# Binder swaps on a helical face of a Rap1a immunity protein domain

A phenylalanine projects from a helix in the middle of this site, with a second one a turn away and polar residues around the rim. The target is a Rap1a immunity protein domain-containing protein from a Gammaproteobacteria bacterium, and the design is an 88-residue minibinder. All structures and binding effects here are computed, not measured.

Target sequence: MRRKGLLKWTLAALLISSAHSAKALNATRCVFLAKAYEFHLQDPATLSQSQAFDAAFFLGYVAGFVGAERSFTLPRESTLADWADIVGRFAKTHPELHDRSRAECVFKALTEAFQQA

Starting binder: MSDEELEELKRKLTEAFEKFVRRVKENPEDPEEAAEEFIKEVEEIIENAIRRLREEGEDDDEDEKALKYVQYPVVQKARAIVEKFKKQ

The central phenylalanine is the target's Phe53, and its neighbor is Phe57. The binder's helix 1 crosses them and reaches the target loop around Ala27, while helix 3 runs from the target's Phe65 toward its Gln49. Each round makes one or two swaps in the binder and is compared with the baseline, the best design so far.

## Helix 1 and the aromatic center

Round 1, K10R + A66E, ranks worse than the starting design. In the baseline, the binder's Lys10 forms a salt bridge with the target's Asp54, hydrogen bonds to Ser50 and lies along Phe53. Binder Ala66 rests against the target's Phe57 and Tyr61, probably a poor place for a charge. The variant cannot be placed reliably, so its contacts are unknown and either swap could be responsible.

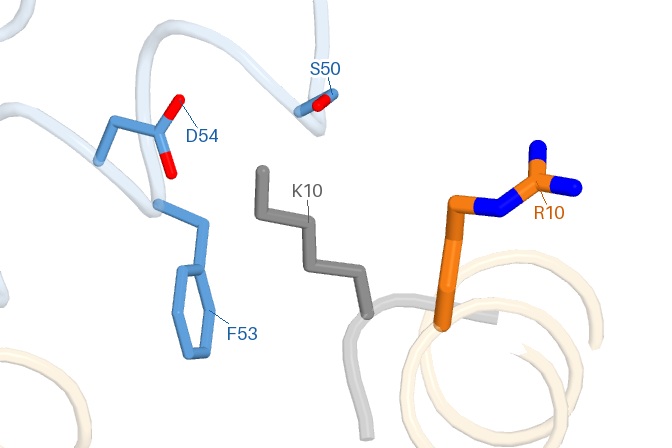
K10R laid onto the earlier pose, with the old side chain gray, the new one orange and target Ser50, Phe53 and Asp54 blue. Here and below, any dashes link polar atoms that lie close in one sampled model; the text goes by what most predictions agree on, which may be fewer bonds.

D3K + D61N, in round 2, is predicted to bind worse. Binder Asp3 hydrogen bonds to the backbone of the target's Asn26 and Ala27, while binder Asp61 has no lasting contact. Lysine cannot accept hydrogen bonds as aspartate does, which may matter here, but the variant's placement is too uncertain to tell.

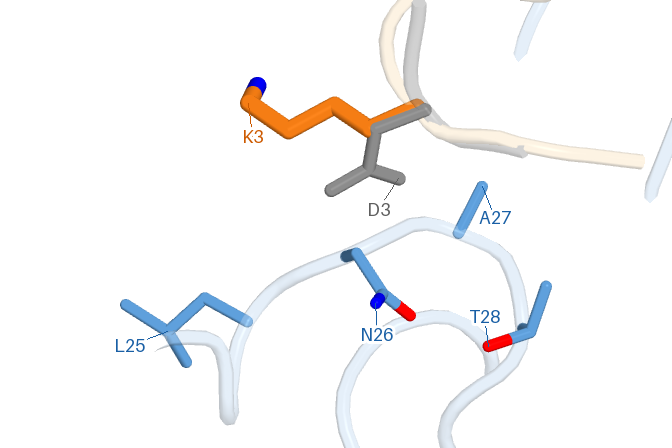
D3K overlaid on the earlier pose, beside target Leu25, Asn26, Ala27 and Thr28.

Round 3 tries K10Y alone, and it scores below the baseline. Again no dependable pose emerges. Tyrosine lacks the positive charge that pairs the binder's Lys10 with the target's Asp54, a plausible reason for the decline.

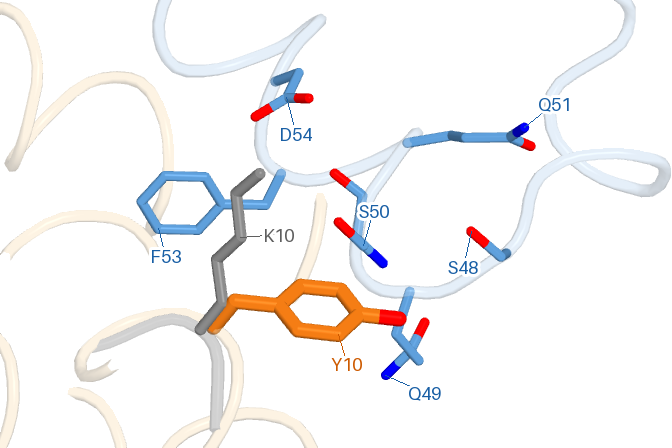
K10Y superimposed on the earlier pose, near target Ser50, Phe53 and Asp54.

In round 4, L6F + K77R is predicted to bind far better. The binder's Phe6 keeps leucine's contacts with the target's Ala27, Phe53 and Phe57 and also reaches Phe32, so the larger ring seems to fill this aromatic pocket more fully. Binder Arg77 retains lysine's hydrogen bond to target Gln49 and adds one to the Leu47 backbone. Elsewhere, binder Asp3 gains hydrogen bonds to target Thr28. The two swaps cannot be credited separately, and both enter the baseline.

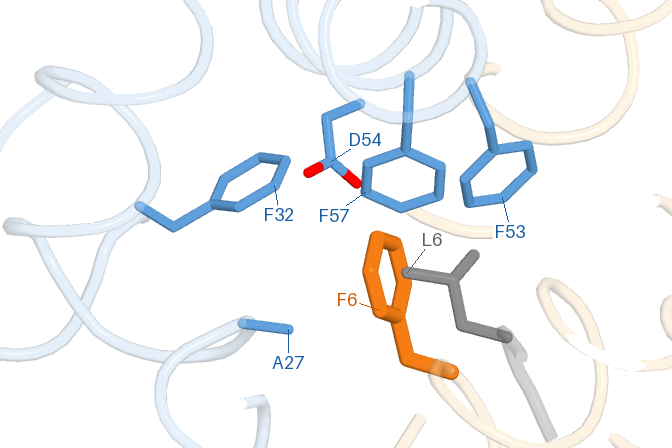
L6F among target Ala27, Phe32, Phe53, Asp54 and Phe57.

K10T ranks far worse in round 5. The binder's Thr10 still touches the target's Phe53, but the hydrogen bond to Ser50 and the salt bridge to Asp54 are gone, and binder Val70 loses contact with target Ala56. Threonine, short and neutral, apparently cannot replace a long chain with a charged tip.

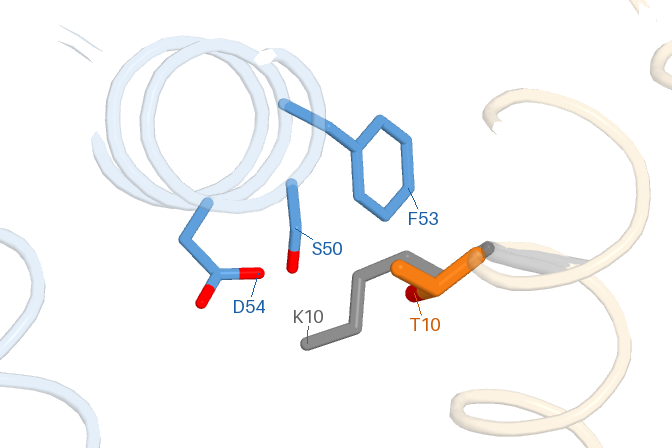
K10T with target Ser50, Phe53 and Asp54.

Round 6 brings F6Y + K65S, which is expected to enhance affinity. Binder Tyr6 holds the same pocket as phenylalanine, and its hydroxyl adds a hydrogen bond to the target's Asp54. On helix 3, Lys65 simply leans on target Gly64, whereas Ser65 hydrogen bonds to the backbone of Gly60 and Gly64. Glycines leave a helix backbone exposed, which may suit a small polar partner. Either swap could supply the gain, and the pair is carried forward.

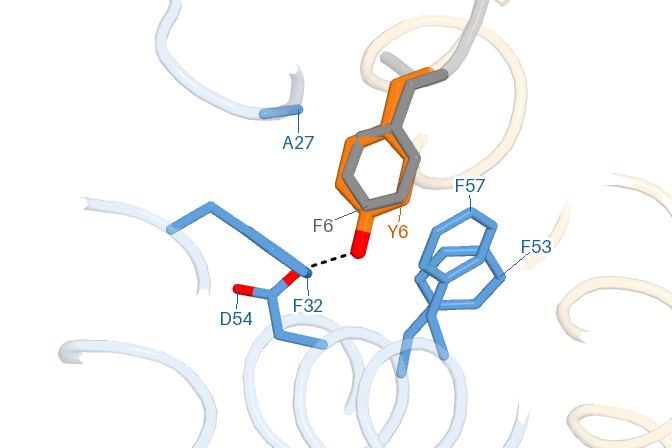
F6Y beside target Phe32, Phe53, Asp54 and Phe57.

## The rim near the target's Gln49 and Ala27

V70A + R77H, round 7, scores about level with the baseline and is not kept. The binder's Ala70 meets the target's Phe53, Ala56 and Phe57 just as valine does. Binder His77 only grazes target Gln49, giving up arginine's hydrogen bonds to that residue and to Leu47. Those bonds may contribute little, although one swap could be masking the other.

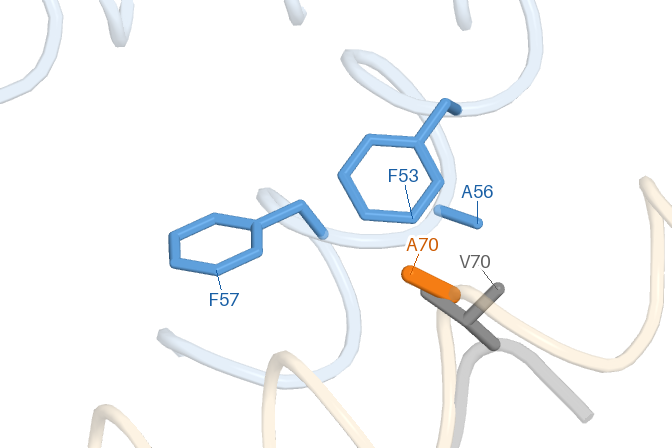
V70A facing target Phe53, Ala56 and Phe57.

For D3N in round 8, predicted binding is essentially unchanged, so Asp3 stays. The binder's Asn3 keeps a hydrogen bond to the backbone of target Ala27 and contact with Asn26, but lets go of Leu25 and Thr28. A negative charge therefore looks unnecessary at this loop.

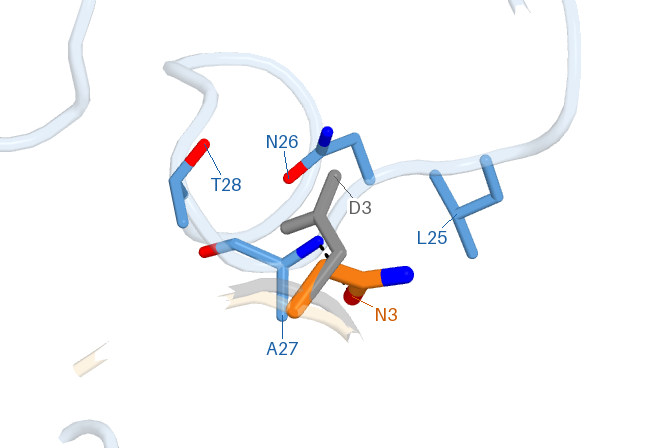
D3N at the target loop from Leu25 to Thr28.

Round 9 pairs D61F + R77K and ranks about the same, leaving the baseline as it is. Binder Phe61 settles against the target's Gly64 and Ala68, where aspartate only brushes Ala68. Binder Lys77 still hydrogen bonds to target Gln49 but no longer to Leu47. The gain and loss may cancel, or both may be minor.

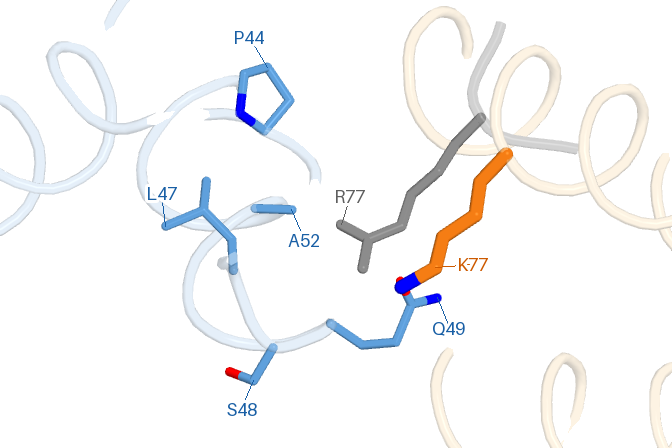
R77K near target Pro44, Leu47 and Gln49.

## Around the target's Asp54 and Gly64

In round 10, S2A + Y6F is expected to reduce affinity sharply. The binder's Phe6 still occupies the aromatic pocket but cannot hydrogen bond to target Asp54, and Ala2 drops serine's faint contact with target Thr28. Other links go too: binder Met1 to target Phe57, the Asp3 hydrogen bond to the target's Thr28 side chain, and Arg77 to target Leu47. Together with round 6, this suggests that the tyrosine hydroxyl matters, though neither round tests it alone.

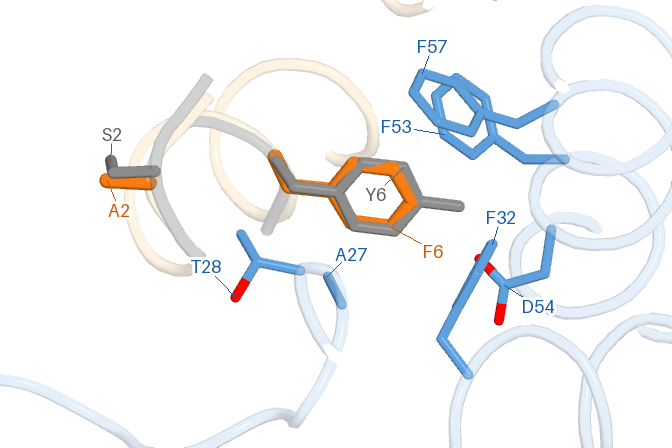
Y6F and S2A with target Ala27, Thr28, Phe53 and Asp54.

D63F + S65T scores far below the baseline in round 11. Binder Phe63 lies against the target's Phe57, Tyr61 and Arg102, at the price of aspartate's salt bridge to Arg102. Binder Thr65 touches target Ala63 and Gly64 but loses serine's backbone hydrogen bonds, perhaps because its extra methyl group gets in the way. The new nonpolar contacts do not seem to repay the lost polar ones.

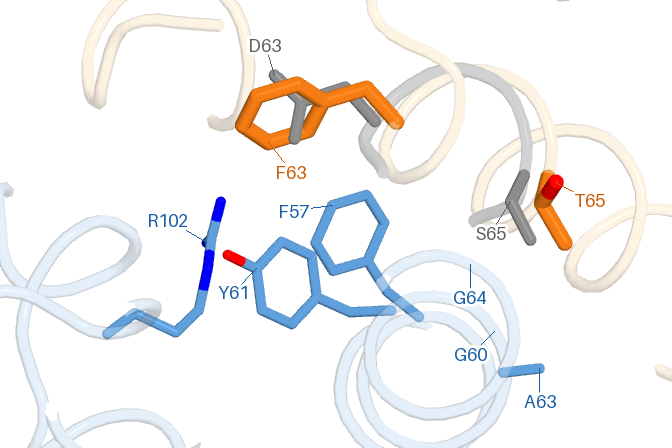
S65T and D63F near target Phe57, Gly60, Tyr61, Gly64 and Arg102.

With E4K + A66G, round 12, the ranking hardly moves and neither swap is adopted. Binder Lys4 gives up glutamate's contact with target Leu25. Binder Gly66 only skims the target's Phe57, Gly60 and Tyr61, where alanine sits snugly. Alanine's methyl group appears dispensable, at least in this pairing.

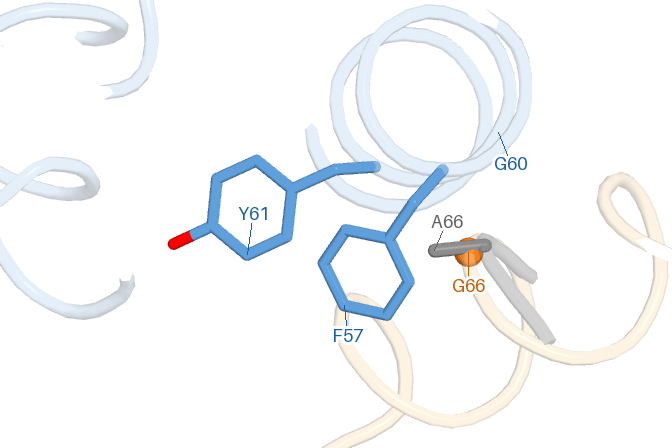
A66G by target Phe57, Gly60 and Tyr61, with the old binder laid onto the new pose.

Round 13, R77E, is predicted to bind worse. The binder's Glu77 scarcely reaches target Gln49 and makes neither of arginine's hydrogen bonds. Histidine loses the same bonds in round 7 with no net cost, so their absence is an incomplete explanation. The negative charge itself may be unwelcome near the target's backbone carbonyls.

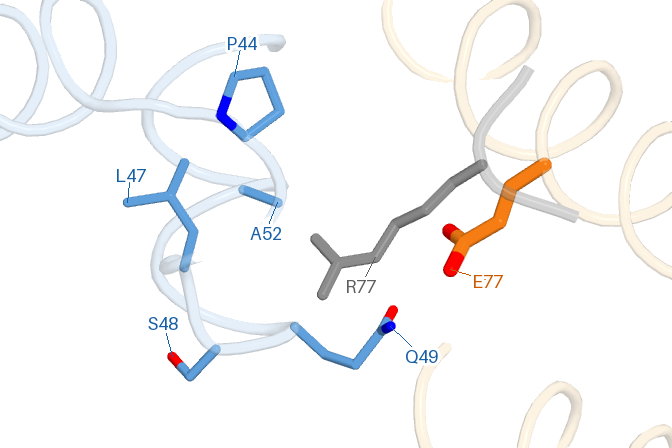
R77E near target Pro44, Leu47 and Gln49.

K10H + E62R ranks far worse in round 14. The binder shifts on the target, and its His10 moves to Ala27 and Phe57, hydrogen bonding to Asp54 but losing lysine's salt bridge and its hold on Ser50 and Phe53. Binder Arg62 leaves target Tyr61 and forms a salt bridge with target Glu69. Binder Asp3 also loses its hydrogen bond to target Ala27. Either swap might cause the shift, and the new salt bridge does not rescue the design.

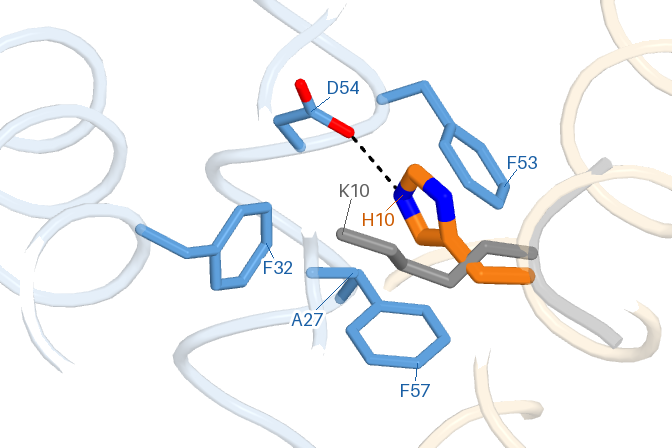
K10H among target Ala27, Phe53, Asp54 and Phe57, with the old binder superimposed on the new pose.

## Helix 3 along the target's Phe57 and Phe53

Round 15 tests E7W + A66D, which is expected to reduce affinity greatly. Binder Trp7 finds no stable partner, whereas glutamate touches target Leu25. Binder Asp66 keeps target Tyr61 but loses Phe57 and Gly60. Its neighbors loosen too, with Ser65 losing its backbone hydrogen bonds and Leu67 parting from target Phe57. A carboxylate probably fits badly in this tight, nonpolar spot, consistent with round 1, although neither acidic swap is tested alone.

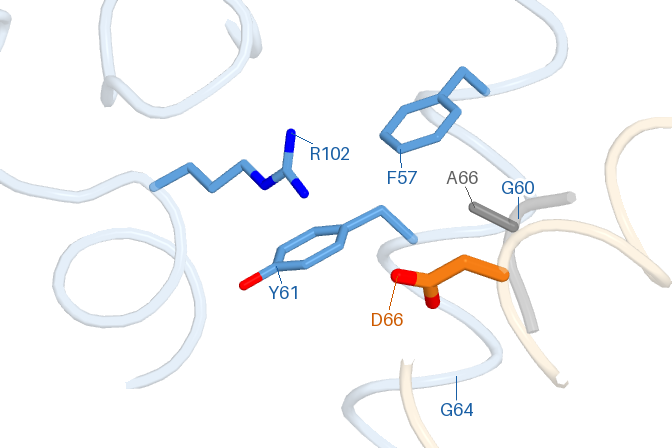
A66D with target Phe57, Gly60, Tyr61 and Gly64.

On its own, L67F scores far below the baseline in round 16. Leucine and phenylalanine at this binder position both rest against the target's Phe57, so the contacts do not explain the drop. One possibility is that the rigid ring crowds the space between the binder's helices.

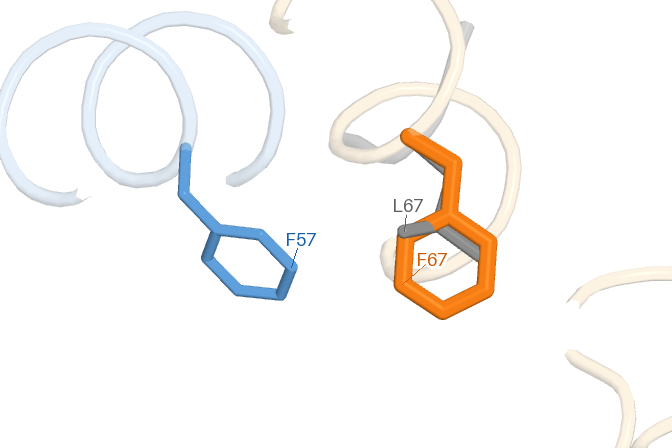
L67F next to target Phe57.

V74F, in round 17, is predicted to bind better and becomes the baseline. The binder's Val74 is barely within reach of target Gln49, but Phe74 lies against both Gln49 and Phe53. Nearby, binder Pro73 gains contact with target Ala52, and Arg77 adds a hydrogen bond to the backbone of target Pro44. The ring seems to fill a gap beside the central phenylalanine and help seat this stretch of helix.

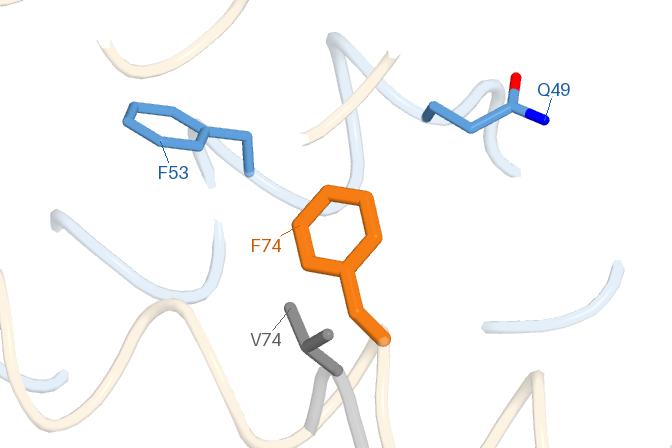
V74F beside target Gln49 and Phe53.

## The binder's terminal regions

Round 18 makes Q88M, with no appreciable change in predicted binding. Neither glutamine nor methionine at the binder's C-terminus keeps any contact with the target, which fits the neutral result. The baseline retains Gln88.

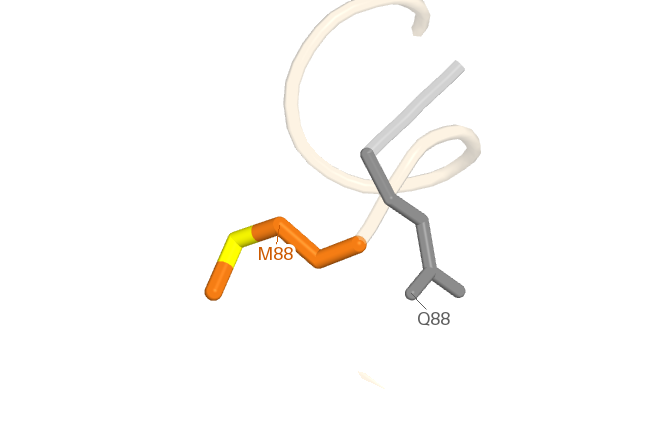
Q88M, with no target residue near enough to be drawn.

In round 19, D3Q + L9A ranks better, and both swaps are kept. The binder's Gln3 hydrogen bonds to the backbone of target Leu25 and Ala27 and still touches Asn26, while aspartate's bonds to Thr28 disappear. Binder Ala9 stays against target Phe53 despite being smaller than leucine. A longer amide may suit the loop, or alanine may leave more room for Phe53, but this round cannot distinguish the two.

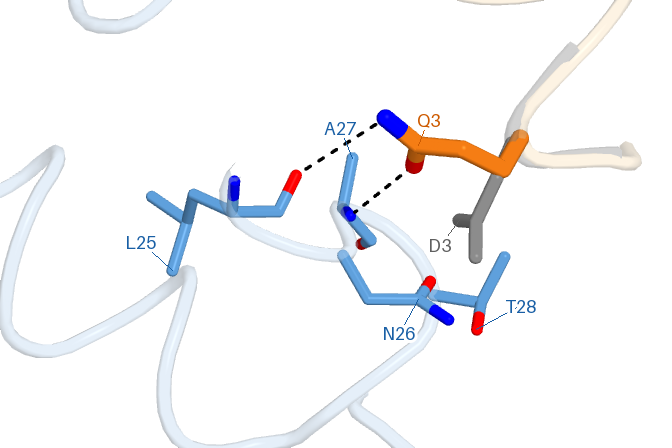
D3Q at target Leu25, Asn26, Ala27 and Thr28.

## What the target wants from a binder

The best design overall comes from round 19 and differs from the start by D3Q + L6Y + L9A + K65S + V74F + K77R. It is predicted to bind far better than the starting design, and its interface is modelled with confidence.

Final binder: MSQEEYEEAKRKLTEAFEKFVRRVKENPEDPEEAAEEFIKEVEEIIENAIRRLREEGEDDDEDESALKYVQYPFVQRARAIVEKFKKQ

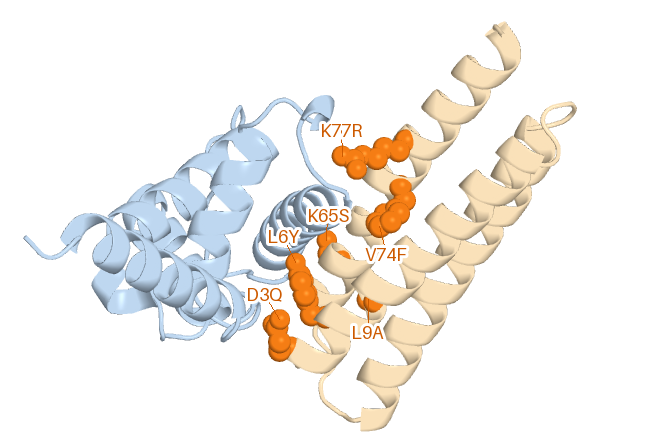
The whole final complex, with the target pale blue, the binder pale orange and the side chains that differ from the start as orange spheres.

The predictions favor aromatic cover around the target's Phe53. Binder position 6 suits a tyrosine, which fills the pocket lined by target Phe32, Phe53 and Phe57 and hydrogen bonds to Asp54. Position 74 suits a phenylalanine, the one gain traced to a single swap. Position 10 favors lysine, reaching the target's Ser50 and Asp54, and every variant that replaces it ranks worse.

Along the target's Gly60 and Gly64, the predictions favor small side chains: serine at binder position 65, and alanine or glycine at 66. Around the rim, they favor an aspartate at binder position 63 for target Arg102, a hydrogen bond acceptor such as glutamine at 3 for the Ala27 loop, and arginine at 77 near target Gln49, where lysine and histidine also seem tolerated. Much of this evidence comes from paired swaps.

The clearest things to avoid in the binder are tyrosine or threonine at 10, phenylalanine at 67 and glutamate at 77, with acidic residues at 66 also suspect. Added bulk is favored where the models show room beside the target's aromatic center, provided the neighboring salt bridges and hydrogen bonds survive.